A face of β-strands edged by loops poses a mixed chemical problem: a binder must cover exposed tyrosine rings and aliphatic side chains while satisfying the polar groups among them. The site on Gp18 protein from Clostridium perfringens was such a surface.

Target sequence: MKKEELPIPQSRSEEYLNAIATGDLSNLPNAPLSRIEKYLAYIAENINVTKEVKRVELTLSGGFKVSVKRVGDQVYINAFNAATNGQLSGNGSLPKWALPKEKLGCSISASGANFNGVLTITPNGYIYYYVAIATNEVGVYSGNLVYTVN

Starting minibinder: HNLTDKEVTRKLRSMRKEFRKQKVSPEEQHRLVMEFAKKEGLEKLIKKMYPGVSEEEAVDVFAEMMVNHFSQVNKAADEGEEVDFEFDFDKNDN

Computed backbone of the complex, before any changes:
Amino acid sequence: MKKEELPIPQSRSEEYLNAIATGDLSNLPNAPLSRIEKYLAYIAENINVTKEVKRVELTLSGGFKVSVKRVGDQVYINAFNAATNGQLSGNGSLPKWALPKEKLGCSISASGANFNGVLTITPNGYIYYYVAIATNEVGVYSGNLVYTVN
Amino acid sequence: HNLTDKEVTRKLRSMRKEFRKQKVSPEEQHRLVMEFAKKEGLEKLIKKMYPGVSEEEAVDVFAEMMVNHFSQVNKAADEGEEVDFEFDFDKNDN
């Protein structure tokens, strides 16, 4: 069913239900007046909050860049063509909204070379990496993590 | 700790060469690097590289890093590639 096939709301309750179904809160009635409207207003507000996307780009020590994106309860960490600036390792801090429940890691690998490393995150909110190349070699690394938070 | 950063680098490089020559397993290399770090009192210096974890975990991660580095330097050398190697605690410090 397409959004345009939804019936036009004919009551305050249907206006809240339409907002929930479409994700468009701009036309909600003023303050909810009934017990049902209060529940619906709460649902509408919280559904749209969970659709929010949070993002940050982190620069770990050594210039190693990662993007952190959260959609609902899922977090995506991507290192794409990240440089190490000749360092074997580096670290940084995760935003509080991206803390994993447990230590997680992924492989990272350098494009066009036989070098690799590991990117690790901790429940304490730390993110760090290590790689094989310390100097002057191509240190452009890529890797990704996908995990759930609560 | 007893060694300068340059001395640590030289000893680690020497360890890599000896491990390669004697075909030391990755697991034993890890143990020996951890023992080296403890013997030379490097735990606090290594902790600076991994400030979000305990000293014990930091030493463990350092050993993982070094074994991985050794393996890939050896692989590159087997393929006829020269790989510059330099380790500097200040450069890897957070």
């Amino acid at each position: 069913m397409k959004k345009e096939e939804l019936p036009i709301p004919q009551s305050r309750s249907e206006e809240y239900l339409n907002a929930i179904a479409t994700g468009d809160l701009s036309n909600l009635p003023n303050a909810p007046l009934s017990r049902i409207e209060k529940y619906l207003a709460y649902i509408a507000e919280n559904i749209n909050v969970t659709k929010e996307v949070k993002r940050v780009e982190l620069t770990l020590s050594g210039g190693f860049k990662v993007s952190v994106k959260r959609v609902g309860d899922q977090v995506y960490i991507n290192a794409f063509n990240a440089a190490t600036n000749g360092q074997l390792s580096g670290n940084g801090s995760l935003p509080k909204w991206a803390l994993p429940k447990e230590k997680l890691g992924c492989s990272i690998s350098a494009s066009g070379a036989n070098f690799n490393g590991v990117l690790t995150i901790t429940p304490n909110g730390y993110i760090y990496y290590y790689v094989a190349i310390a100097t002057n070699e191509v240190g452009v690394y890529s890797g990704n993590l996908v995990y759930t938070v609560n | 700790h007893n060694l300068t950063d340059k001395e640590v680098t030289r000893k680690l490089r020497s360890m890599r060469k000896e491990f390669r020559k004697q075909k030391v397993s990755p697991e034993e290399q890890h143990r020996l690097v951890m023992e080296f770090a403890k013997k030379e009192g490097l735990e606090k210096l290594i902790k600076k590289m991994y400030p979000g974890v305990s000293e014990e975990e930091a030493v463990d991660v350092f050993a993982e890093m070094m074994v991985n580095h050794f393996s890939q330097v050896n692989k590159a050398a087997d393929e006829g590639e020269e790989v510059d190697f330099e380790f500097d605690f200040d450069k890897n410090d957070n």

All structures and outcomes here were computed, and none was measured in an assay. Each variant was compared with its parent, the best design up to that point. Residues are the binder's unless assigned to the target.

## Position 68

The predicted effect of N to F at position 68 was much stronger binding. On helix 4, asparagine had touched target Y130 and hydrogen-bonded to the backbone of target N116. Phenylalanine spread across target N116, G117, V118, Y130, V131 and A132, probably burying enough surface to outweigh the lost bond. Nearby, E64 gained polar contacts with target K103 and Y128. This variant became the parent.

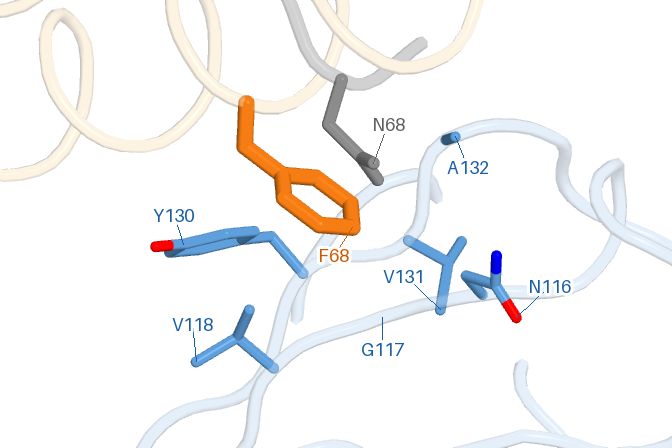
N to F at position 68, with the old side chain gray, the new one orange, and target residues including G117, V118 and Y130 blue. In every panel, a dashed line is a polar contact in that particular model; the text counts only contacts that most of the models share.

## Positions 49 and 76

With M to L at position 49 and A to H at position 76, the binder was predicted to be much weaker. Leucine kept the backbone hydrogen bond to target N91. Histidine reached target N114, which lost its hydrogen bond to E81. That exchange may have been costly, but neither substitution was tested alone.

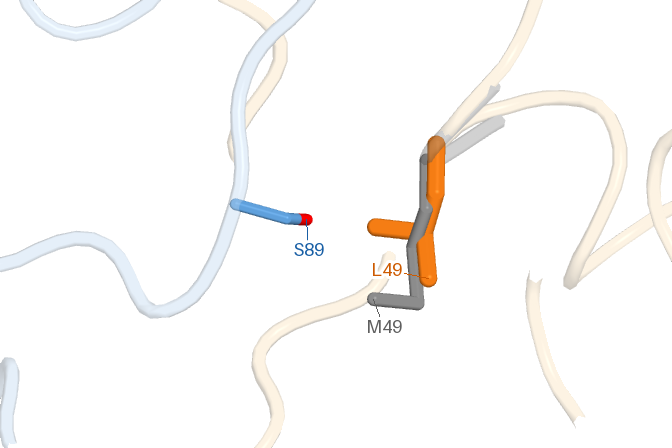
M to L at position 49, beside target S89.

## Position 61

For V to I at position 61, modelled binding improved. Valine had rested against target Y128, and isoleucine also reached target Y126, its extra carbon presumably covering more aromatic surface. The substitution was kept.

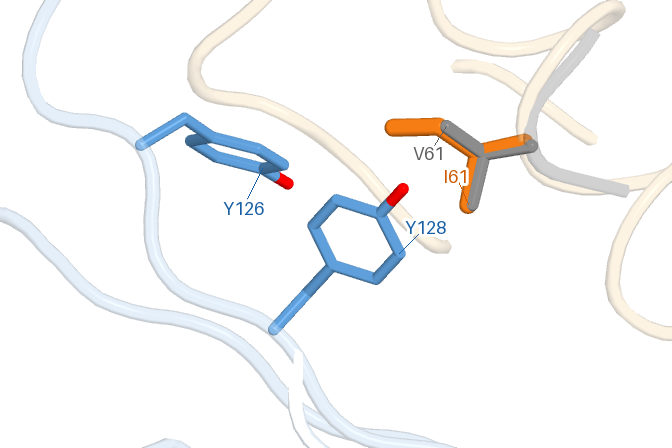
V to I at position 61, with target Y126 and Y128.

## Positions 52 and 61

Together, G to V at position 52 and I to M at position 61 made a far poorer predicted binder. Valine settled against target Y126, which glycine had only grazed, and methionine retained target Y126 and Y128, but Y50 left target S89. Either a strained loop at 52 or a more flexible side chain at 61 could have been responsible.

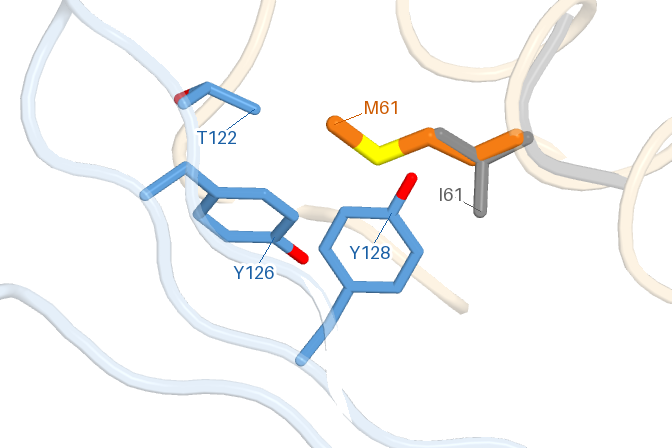
I to M at position 61, with target T122, Y126 and Y128.

## Position 65

Computed affinity after M to T at position 65 turned out lower. Threonine kept methionine's contact with target Y130 and added target L88, so the contacts did not explain the decline. Threonine's low helix propensity may have mattered.

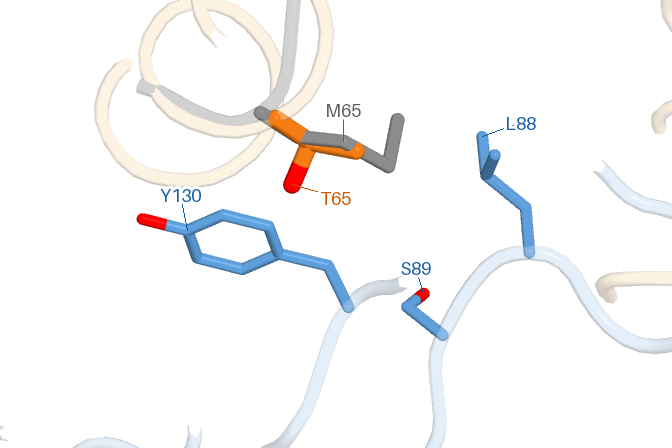
M to T at position 65, with target L88, S89 and Y130.

## Position 68

Upon F to M at position 68, the complex was expected to form much less readily. Methionine held target Y130 and V131 but gave up target N116, G117, V118 and A132. Hydrophobicity alone apparently could not replace a broad, flat ring.

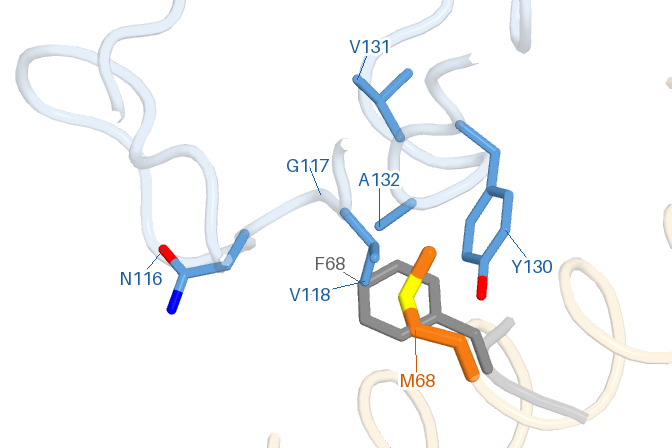
F to M at position 68, with target N116 through V118 and Y130 through A132.

## Position 25

S to P at position 25 was predicted to leave binding about the same. Neither residue made steady contact with the target from this loop, and the parent was retained.

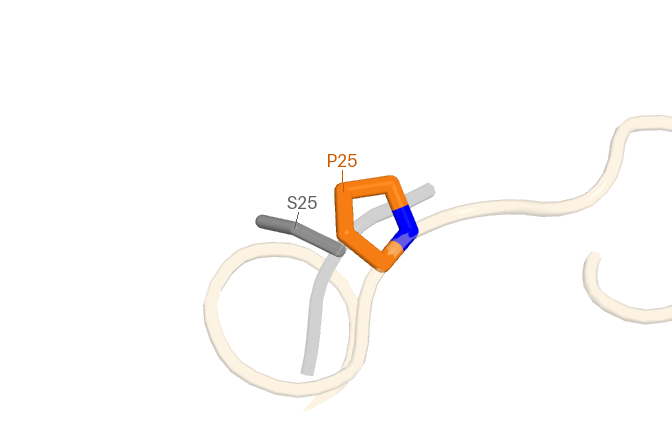
S to P at position 25, with no target residue near enough to draw.

## Position 64

The binder with E to F at position 64 was predicted to be far weaker than the parent. Glutamate had formed a salt bridge with target K103 and hydrogen bonds with target Y128 and Y130. Phenylalanine can supply neither interaction, a plausible cause, although the variant could not be placed reliably on the target.

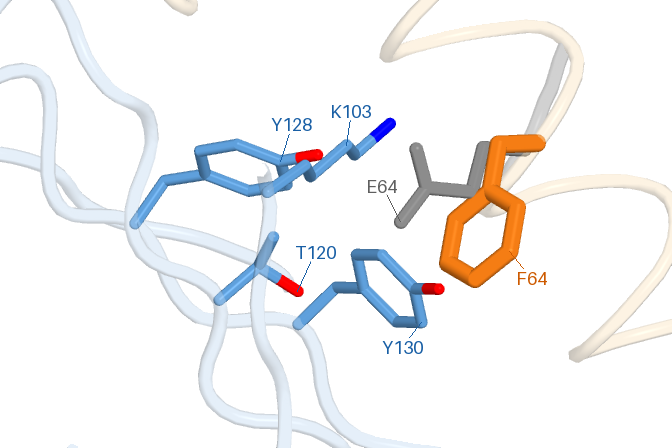
E to F at position 64, overlaid on the parent's pose, with target K103, T120, Y128 and Y130.

## Position 61

With I to E at position 61, modelled binding deteriorated sharply, and no trustworthy bound arrangement emerged. Isoleucine had covered target Y126 and Y128; a carboxylate there would probably shed water with little compensation.

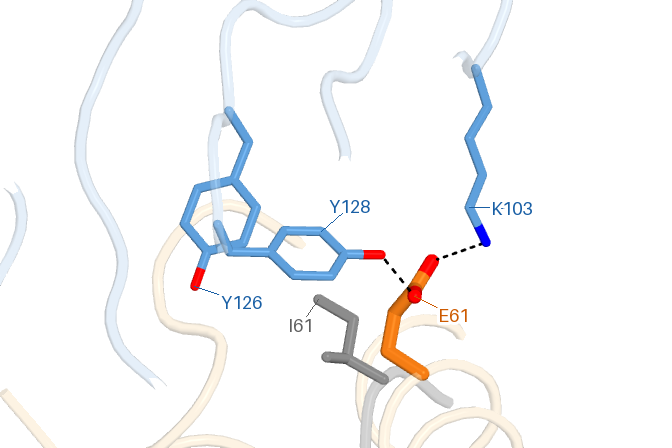
I to E at position 61, with target K103, Y126 and Y128.

## Positions 65 and 79

M to H at position 65, with E to R at position 79, made a better predicted binder. Histidine kept the contact with target Y130, added target L88 and hydrogen-bonded to the backbone of target V131. Arginine only brushed target N114, while glutamate had made no steady contact. Q72 and N94 also gained hydrogen bonds to the target backbone, and F85 met target L88. A ring that both packs and hydrogen-bonds seems suited to this strand, but the substitutions' effects were not separated. Both were carried forward.

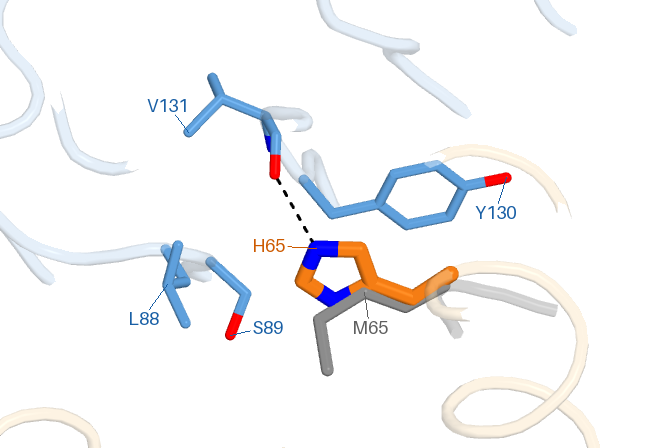
M to H at position 65, with target L88, S89, Y130 and V131.

## Position 94

Predicted affinity following N to S at position 94 was lower. The C-terminal asparagine had hydrogen-bonded to target S61, Q87 and the S89 backbone. Serine bonded to target S61 and N91, while N92 picked up the target S89 backbone. The shorter side chain seemingly could not span the amide's network.

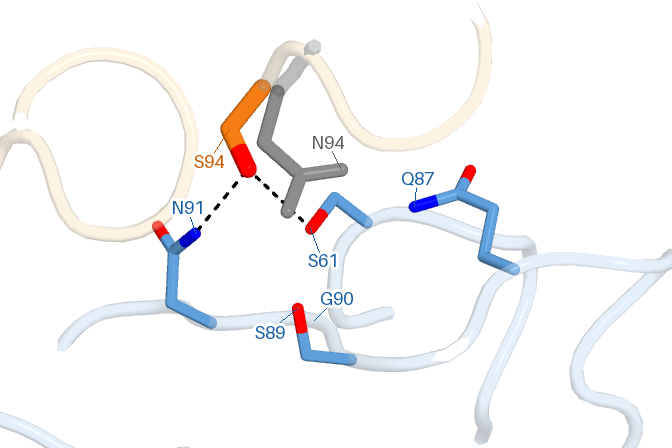
N to S at position 94, with target S61, Q87, S89 and N91.

## Positions 85 and 94

After F to N at position 85 and N to Y at position 94, the complex was expected to form far less readily. Neither new residue held a steady target contact, so F85's packing against target L88 and I133 vanished along with N94's hydrogen bonds. Q72 and A76 also slipped off target F115. Either substitution could have contributed.

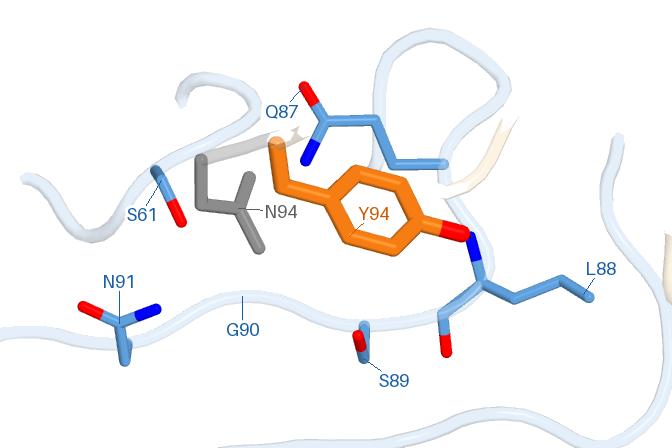
N to Y at position 94, with target S61 and Q87 through N91.

## Position 72

The predicted effect of Q to Y at position 72 was weaker binding. Glutamine had touched target F115 and A132 and bonded to the target N116 backbone. Tyrosine bonded to the target N114 backbone instead and left target F115, as did A76 and V83, while F85 lost target I133. Its bulk may have pushed these neighbours away.

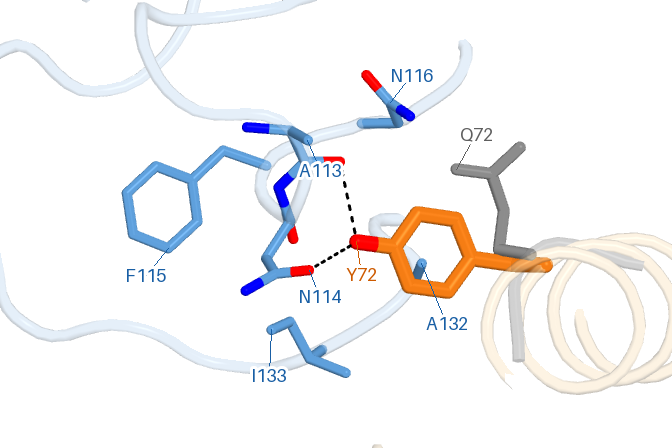
Q to Y at position 72, with target N114, F115, N116 and A132.

## Position 68

The binder with D in place of F at position 68 was computed to be much weaker. Aspartate merely grazed target V118, leaving the ring's patch uncovered. The binder shifted, losing hydrogen bonds from M49 to target N91 and from E64 to target Y130. A short, charged group appeared ill-suited to this surface.

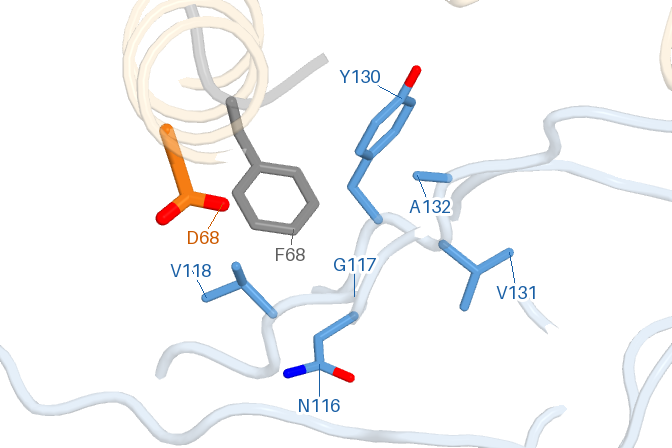
F to D at position 68, with target residues including G117, V118 and Y130.

## Position 52

G to F at position 52 made a much poorer predicted binder. Glycine had lain lightly against target Y126, whereas phenylalanine leaned on target N91. M49 lost its backbone bond to that asparagine, and Y50 and I61 lost target Y126. Together with the earlier valine variant, this suggested that the loop needed glycine's small size or backbone freedom.

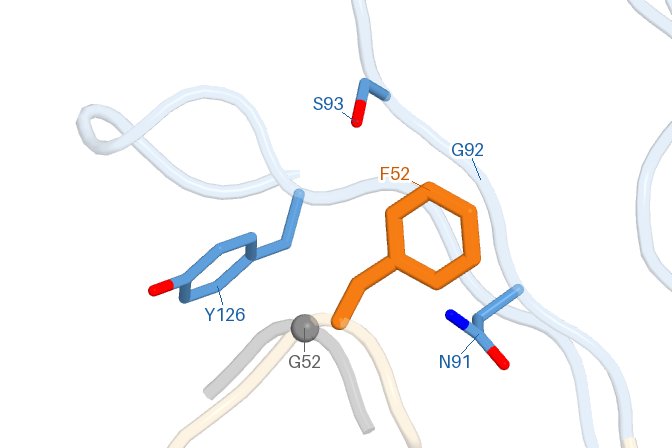
G to F at position 52, with target N91, G92, S93 and Y126.

## What the predictions favored

The best design combined N to F at position 68, V to I at position 61, M to H at position 65 and E to R at position 79. It was predicted to bind far better than the start, through a confidently modelled interface.

Final sequence: HNLTDKEVTRKLRSMRKEFRKQKVSPEEQHRLVMEFAKKEGLEKLIKKMYPGVSEEEAVDIFAEHMVFHFSQVNKAADRGEEVDFEFDFDKNDN

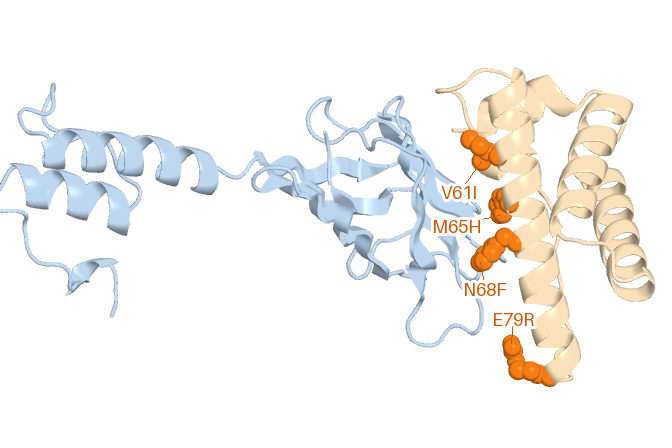
The final complex, with the target pale blue, the binder pale orange, and side chains that differ from the start as orange spheres.

Along helix 4, the predictions favored a branched aliphatic residue at 61 against target Y126 and Y128, a carboxylate at 64 beside target K103, an aromatic ring at 68 over target G117 and V118, and a slender amide at 72. Histidine at 65 with arginine at 79 was favored as a pair. In the loops, they preferred glycine at 52 and asparagine at 94, and possibly a hydrophobic ring at 85. They argued against negative charge at 61 or 68, removing the ring at 68, threonine at 65, and bulky aromatics at 52, 64 or 72.